Researcher: A lysine on one of the target's loops sits among residues from both antibody chains, so let's start there. The target is large ribosomal subunit protein uL24 from Mycobacterium ulcerans, and the binder is an antibody Fv.

Target: MKVHKGDTVLVVSGKDKGAKGKVLQAYPERNRVLVEGVNRIKKHTAISTNQRGAKSGGIVTQEAPIHVSNVMVVDSDGKPTRIGYRVDEETGKRVRISKRNGKDIQA

Starting design: VH: QVQLVQSGAEVKKPGASVKVSCKASGYTFIDDSINWMRQAPGQGLEWMGWIFIGSGRTKYADKFQGRVTFTLDTSISTAYMELSRLRSDDTAVYYCARGELDLIFVVDYWGQGTLVTVSS VL: DVVMTQSPLSLPVTLGQPASISCRSSQSLLARNGDNYLHWYLQKPGQSPQLLIYKASNRFSGVPDRFSGSGSGTDFTLKISRVEAEDVGVYYCMQDLEDPHTFGQGTKLEIK

The two are predicted to dock like this:
């Protein structure tokens, strides 16, 4: 999947169009991502009461996943980019880079 | 001066394909989008989709999904639209237009249009 | 799809008089960042469309100040304070908040 946890993305359609946010979670099998501050919805949760009588739950606002087709990965300059790769000499792992500016996608 | 110059008019038979070019100048062909629209004779405007120059990513309107392809040749600052399995109701003027990144892809400058006529 | 409805569809105007064009969307075009993703274009006879107003109220570079845009959410208006001969053509509103991007039917402005 092109979009990874920790990437910064630009939202390109829908009510959050123009927003940038960090990917909190990726769901590759469903082509969806959870983006900080994006697609916030109200969720009804069960109200519970603890031994002291305090209540928790009710209506909670939280991010909901959005389809990856609605976001673009941005580089360190905050601009959408194609993804390239380099090999990190210290770890031997492939590291994603911005083909636009040559820098790592996640600093 | 931003300018988008499109290829010339084409006459096609039903079932054929057409490829329209759109050459950009007067700005850096890197960060923006290219949108494609069409206008049938005497009719309004219809959005076909867009391609983002920076990522090469495309979005197509559902009506055209499976028949249209957008491509880029960044070495010559040119976008292409190919429409396949042409029908007589595909007769229209086809436009390319720039979506400006800093305004979040607002379409600002349009090409001159390319008439595609589909007739037996 | 977001349906864009313009009124009127035909607008004969006396030279030098004001003109007003309405655009209504089937759903709100107001994004959470406060921008309205509604734009106005003019297609003069025999020409391609040109941008007049972007994001509801912002005049594009080189557009005369007799053109102004207003509105938010679902109701938008383009105004021309004093119509000139070069203002003849078809005016379109367009939304790009939701895919597919959609245009109004057009308003044909003519000098009577």
């Amino acid at each position: 999947m092109k979009v990874h946890k920790g990437d910064t993305v630009l939202v390109v359609s829908g009510k959050d169009k123009g927003a940038k946010g960090k990917v909190l979670q990726a769901y590759p099998e469903r082509n969806r991502v959870l983006v900080e501050g994006v697609n916030r919805i109200k969720k009804h949760t069960a109200i519970s009461t603890n031994q002291r009588g305090a209540k928790s739950g009710g209506i909670v606002t939280q991010e909901a996943p959005i389809h990856v087709s609605n976001v673009m990965v941005v580089d360190s300059d905050g601009k959408p980019t194609r993804i390239g790769y380099r090999v990190d000499e210290e770890t031997g792992k492939r590291v994603r880079i911005s083909k636009r500016n040559g820098k790592d996608i996640q600093a | 001066q931003v300018q988008l110059v499109q290829s010339g008019a084409e006459v096609k038979k039903p079932g054929a394909s057409v490829k329209v070019s759109c050459k950009a100048s007067g700005y850096t062909f890197i960060d923006d989008s290219i949108n494609w629209m069409r206008q049938a004779p005497g009719q309004g405007l219809e959005w076909m989709g867009w391609i983002f120059i920076g990522s090469g990513r495309t979005k197509y309107a559902d009506k055209f999904q499976g028949r249209v392809t957008f491509t880029l040749d960044t070495s010559i600052s040119t976008a292409y639209m190919e429409l396949s399995r042409l029908r007589s109701d595909d007769t229209a003027v086809y436009y390319c237009a720039r979506g400006e990144l800093d305004l979040i892809f607002v379409v600002d400058y349009w090409g001159q249009g390319t008439l595609v006529t589909v007739s037996s | 799809d977001v349906v864009m409805t313009q009124s009127p569809l035909s607008l004969p105007v006396t030279l030098g008089q004001p003109a007003s064009i309405s655009c209504r969307s089937s759903q709100s075009l107001l994004a959470r960042n406060g921008d309205n993703y509604l734009h106005w274009y003019l297609q003069k006879p025999g020409q391609s469309p040109q941008l007049l107003i972007y994001k509801a109220s912002n005049r594009f570079s080189g557009v005369p100040d007799r053109f102004s845009g207003s509105g938010s959410g679902t109701d938008f208006t383009l105004k021309i304070s004093r119509v000139e001969a070069e203002d003849v053509g078809v005016y379109y509103c367009m939304q790009d908040l939701e895919d597919p991007h959609t245009f109004g039917q057009g308003t044909k402005l003519e000098i009577k």

Modeller: The structures and binding effects here all come from computation, not measurement. HC and LC mark the binder's heavy and light chains, each numbered sequentially.

That lysine is target K17. It forms a salt bridge with LC D96 and lies against LC Y37, LC L97 and HC I104. Elsewhere, HC W50 and F52 cover target M72, and HC L101 rests on target K79 and P80. The starting design is our running best, and swaps carry forward only when a round improves on it.

Researcher: What happens with HC G54D and LC D96Y?

Modeller: Predicted affinity is much lower. In CDR-H2, the aspartate gains a salt bridge to target R82, while in CDR-L3 the tyrosine trades the bridge to target K17 for packing. Bulk at either position may be unwelcome, but the pair cannot be separated.

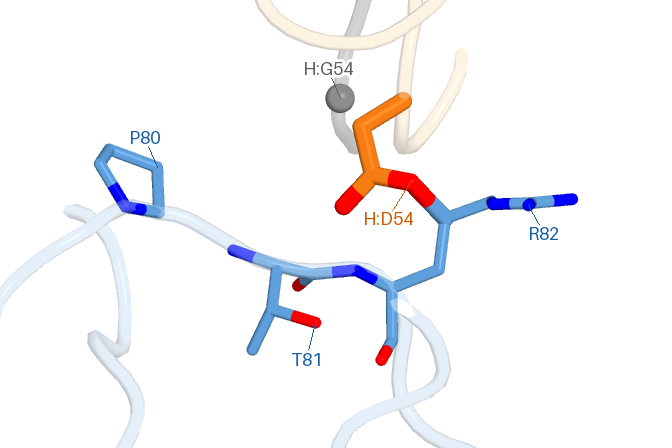
HC G54D beside target T81 and R82, with the old residue gray, the new one orange and the target blue. Here and below, any dashes link polar atoms that lie close in one sampled model; the discussion ignores those that don't recur across predictions.

Researcher: And HC W50L and K59N with LC R32E?

Modeller: They are expected to hurt badly. The leucine loses target M72, and the asparagine loses the hydrogen bond to target N70. In CDR-L1, glutamate removes a salt bridge and may be repelled by its former partner, target D16.

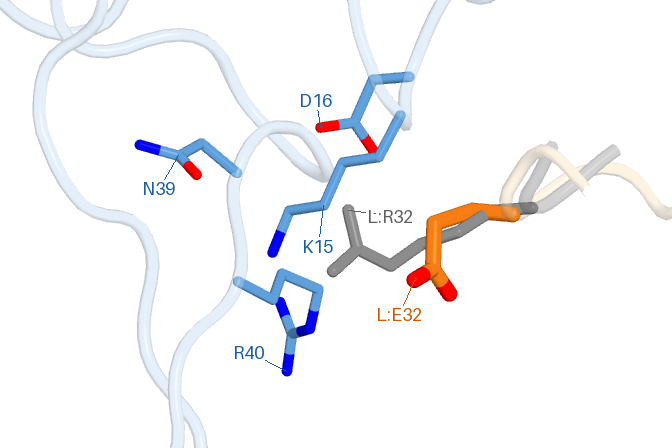
LC R32E near target K15 and D16.

Researcher: What about HC R57N with LC Y37W?

Modeller: The pair is predicted to be harmless, with no gain to keep. Arginine's hydrogen bonds to the backbone of target V68, S69 and V71 give way to a bond with target K2 and contact with M72, which may compensate. Tryptophan still lies against target K17.

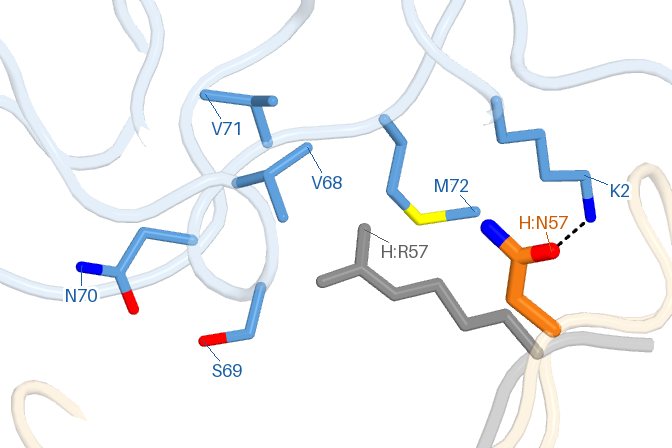
HC R57N with target K2, V68, S69, V71 and M72.

Researcher: How do HC G54A, HC R57K and LC D99N fare?

Modeller: The predicted effect is probably negative. Alanine meets target T81 but loses glycine's backbone bond to R82, and lysine keeps only part of arginine's bonding. LC position 99 merely grazes target S13 either way.

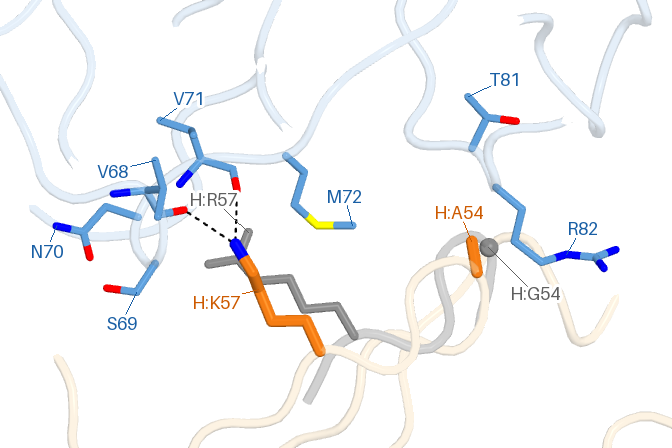
HC R57K and G54A with target V68, V71, T81 and R82.

Researcher: Suppose we take HC I104E and LC A31D.

Modeller: That is predicted to be very harmful. The isoleucine, in CDR-H3, ordinarily covers target K17 and G18, while the alanine hardly reaches the target. The new complex is too uncertain for its contacts to explain the loss.

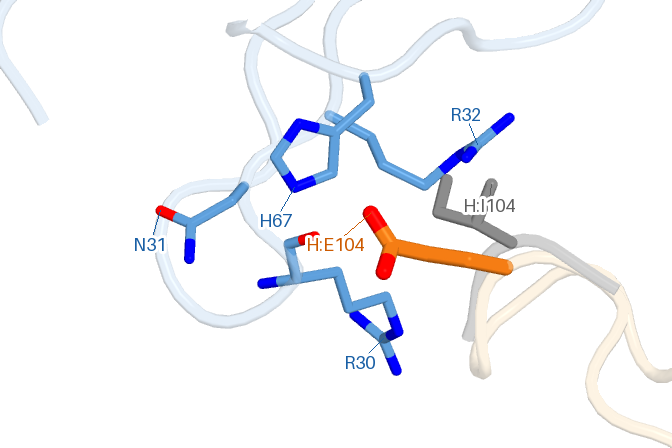
HC I104E near target R30, N31, R32 and H67, with the old binder laid onto the new pose.

Researcher: What do HC F52L and R57T do?

Modeller: Predicted affinity is lower. Leucine holds target M72 but lacks the ring's reach to P80, and threonine touches target S69 without arginine's backbone bonds. Shortening both may leave CDR-H2 too little grip.

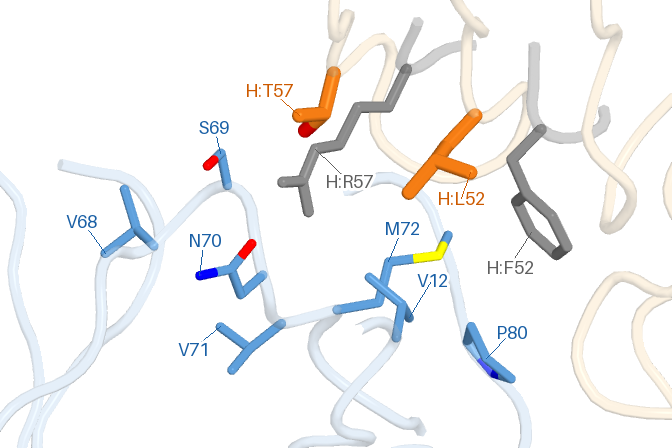
HC R57T and F52L with target S69, M72 and P80.

Researcher: And HC G54A and I104D with LC Y37F?

Modeller: The predicted effect is strongly negative. Alanine keeps the bond to target R82 this time, and phenylalanine stays on target K17. Aspartate replaces isoleucine's packing on target K17 and G18 with a backbone hydrogen bond, so I suspect that swap, though it is not isolated.

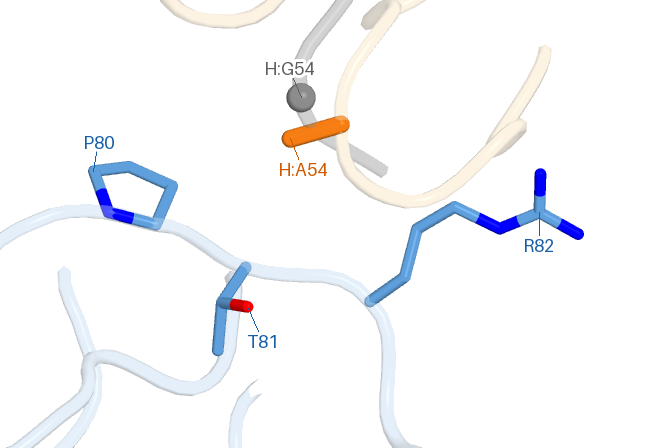
HC G54A beside target P80, T81 and R82.

Researcher: How about HC I104T with LC D96S?

Modeller: Predicted affinity is about level, so neither is kept. Threonine retains contact with target K17 but not G18. Serine keeps the backbone hydrogen bond to K17 without the salt bridge, which suggests that this charge pair is dispensable.

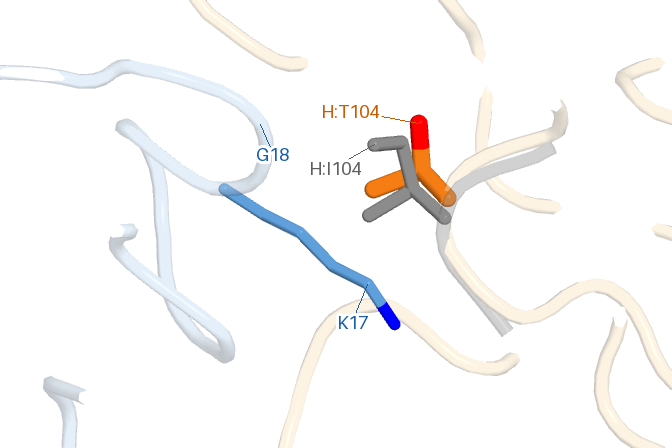
HC I104T beside target K17 and G18.

Researcher: What comes of HC D31W and I53Y?

Modeller: The predicted effect is neutral. In CDR-H1, tryptophan exchanges a salt bridge with target K79 for packing against P80 and R100, perhaps an even trade. HC position 53 still only brushes target R82.

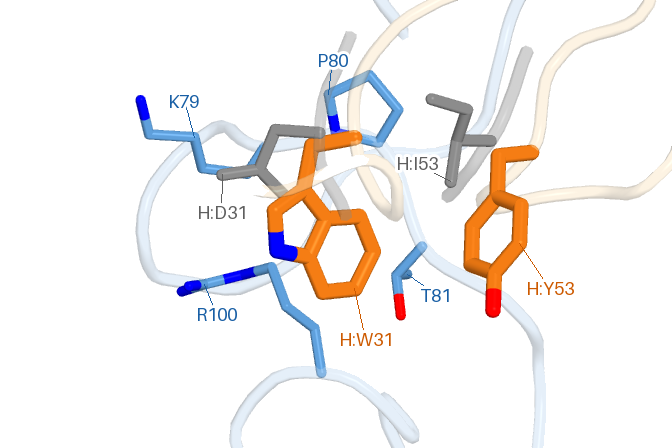
HC D31W and I53Y with target K79, P80 and R100.

Researcher: And HC I53Y paired with HC K59S?

Modeller: They are predicted to be harmless, but no better. Here tyrosine lies against target R82 and adds a backbone hydrogen bond, while serine is apparently too short to keep lysine's bond to target N70. The running best is unchanged.

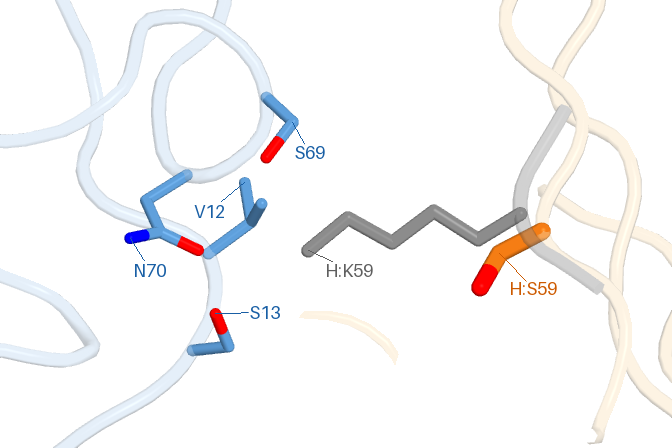
HC K59S near target S69 and N70.

Researcher: What about HC S55D with LC Y37W?

Modeller: That round is expected to hurt. Serine skims target T81 and R82, whereas aspartate meets target K2, and neighbouring HC G54 loses its bond to R82. Tryptophan stays on target K17 and is tolerated in its earlier pairing, so a disturbed CDR-H2 seems the likelier cause.

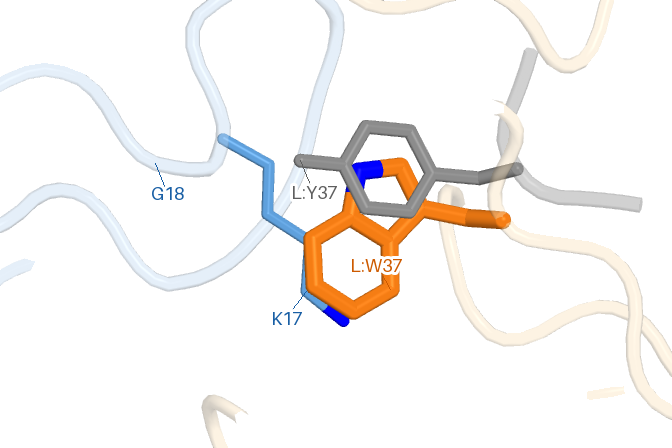
LC Y37W beside target K17 and G18.

Researcher: How do LC Y37D and L97Q compare?

Modeller: Predicted affinity is probably lower. Glutamine preserves leucine's backbone bond to target G14, but both positions stop packing against target K17. That lysine's long carbon chain may need cover more than its tip needs another acid.

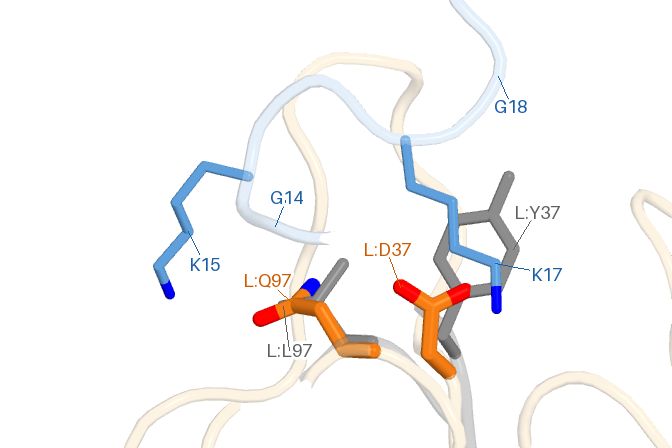
LC L97Q and Y37D with target G14 and K17.

Researcher: And HC D31E, HC R57H and LC E98Y?

Modeller: They are expected neither to help nor to hurt. Glutamate bridges to target R100 as well as K79, and tyrosine settles onto target G14. Those gains may offset histidine's loss of arginine's backbone bonds.

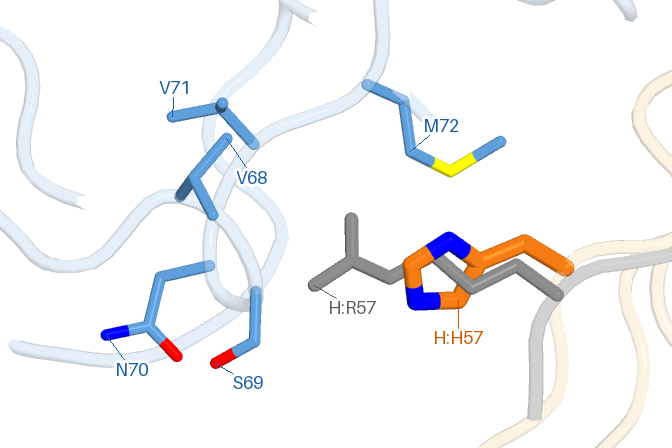
HC R57H near target V68, S69 and V71.

Researcher: What follows from HC R57V with LC D96W and D99S?

Modeller: Predicted affinity is far lower. Valine cannot make arginine's side-chain hydrogen bonds, nor tryptophan the salt bridge to target K17. Other rounds tolerate each loss, however, and with no reliable placement of this binder, the cause stays open.

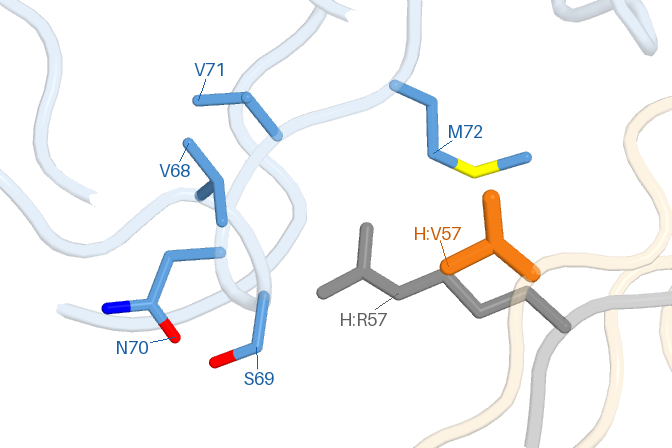
HC R57V with target V68, S69 and V71.

Researcher: What does HC L101F do alone?

Modeller: It is predicted to be helpful, and it enters the running best. This CDR-H3 residue keeps target K79 and P80 and now reaches L10. The larger ring plausibly covers more of that nonpolar strand surface, outweighing the lost bond between HC K59 and target N70.

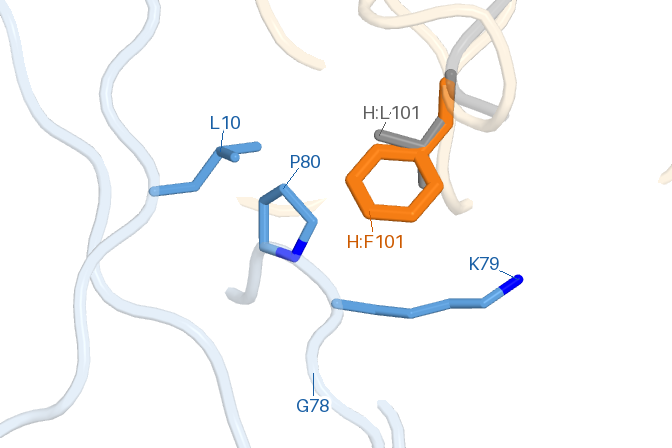
HC L101F with target L10, K79 and P80.

Researcher: On that background, what about HC I104Y?

Modeller: It is predicted to be harmful and is dropped. Tyrosine touches target G18 but loses K17. A compact, branched side chain may fit against this loop better than a long ring.

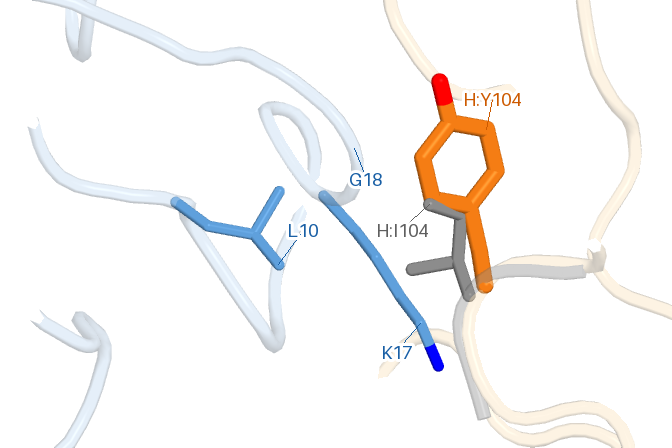
HC I104Y near target L10, K17 and G18.

Researcher: And HC I104N with LC A31Q and L97D?

Modeller: They are expected to hurt greatly. Polar groups replace the isoleucine on target K17 and G18 and the leucine on target G14. Losing that nonpolar cover could matter, but the modelled arrangement is too unreliable to tell.

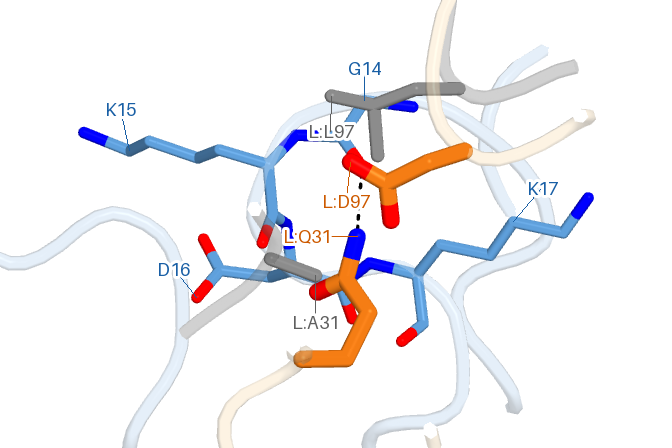
LC A31Q and L97D with target G14, K15 and K17.

Researcher: How about HC S55A with LC Y37F?

Modeller: The predicted effect is positive, and both join HC L101F in the running best. Alanine nestles against target P80 and T81, where serine makes little contact. Phenylalanine gives up the hydrogen bond that tyrosine has been making to target K17's backbone, but keeps the packing. Shedding a hydroxyl may ease burial at either site; neither swap earns sole credit.

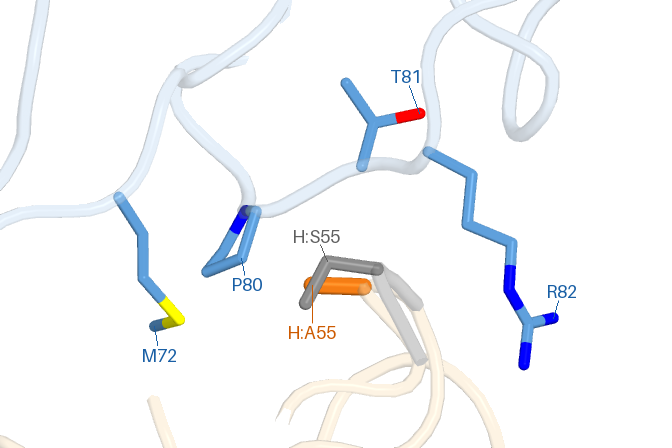
HC S55A beside target P80 and T81.

Researcher: What of HC I30T, I53P and I104T?

Modeller: Predicted affinity is higher, so all are kept. HC positions 30 and 53 hardly engage the target before or after, and HC T104 holds target K17 while releasing G18. HC K59 gains bonds to target S69 and N70, but HC D31 loses its salt bridges. Proline might steady CDR-H2, though the contacts offer no clear explanation.

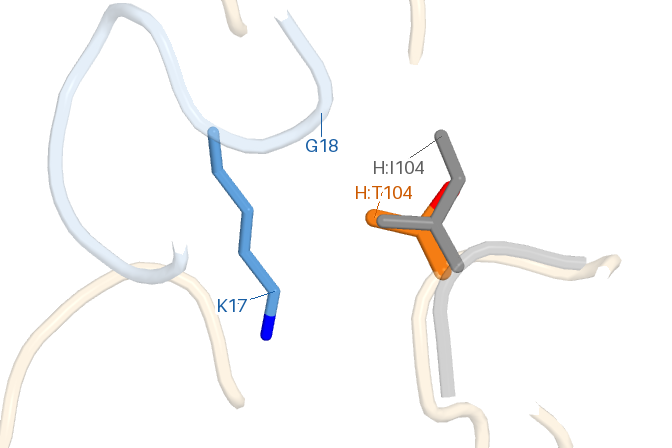
HC I104T with target K17 and G18.

Researcher: Which design is best overall?

Modeller: The one carrying HC I30T, I53P, S55A, L101F and I104T with LC Y37F. Its predicted affinity is far higher than the starting design's, and its interface is modelled with confidence.

Final design: VH: QVQLVQSGAEVKKPGASVKVSCKASGYTFTDDSINWMRQAPGQGLEWMGWIFPGAGRTKYADKFQGRVTFTLDTSISTAYMELSRLRSDDTAVYYCARGEFDLTFVVDYWGQGTLVTVSS VL: DVVMTQSPLSLPVTLGQPASISCRSSQSLLARNGDNFLHWYLQKPGQSPQLLIYKASNRFSGVPDRFSGSGSGTDFTLKISRVEAEDVGVYYCMQDLEDPHTFGQGTKLEIK

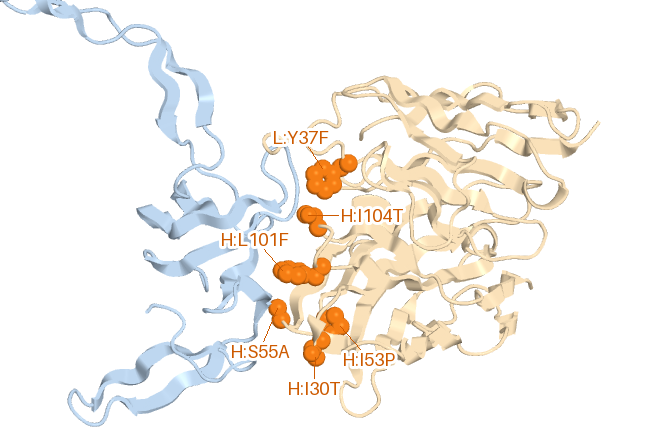
The whole final complex, with the target pale blue, the binder pale orange and side chains that differ from the start as orange spheres.

Researcher: So what does this target want from a binder?

Modeller: The predictions favor aromatic cover over target L10, V12, M72 and P80, supplied by HC W50, F52, F101 and F105. Phenylalanine at HC 101 is the only gain traced to a single swap. Nearby, they favor small residues: HC G54 bonding to target R82's backbone, and HC A55 against target P80 and T81. HC R57 and K59 donate hydrogen bonds around target S69 and N70, though each can be replaced in some combinations.

At the target's K17 loop, they favor a ring at LC 37, isoleucine or threonine at HC 104, leucine at LC 97 against target G14, and arginine at LC 32 facing target D16. LC 96 appears to suit a small polar residue, aspartate or serine.

They disfavor tyrosine at HC 104. With less certainty, since these swaps come in groups, they also disfavor acids or asparagine there, large rings at LC 96, replacing HC G54, and acids at HC 55 or LC 32, 37 and 97. Although the site is rich in lysine and arginine, the predictions favor close nonpolar packing over added negative charge.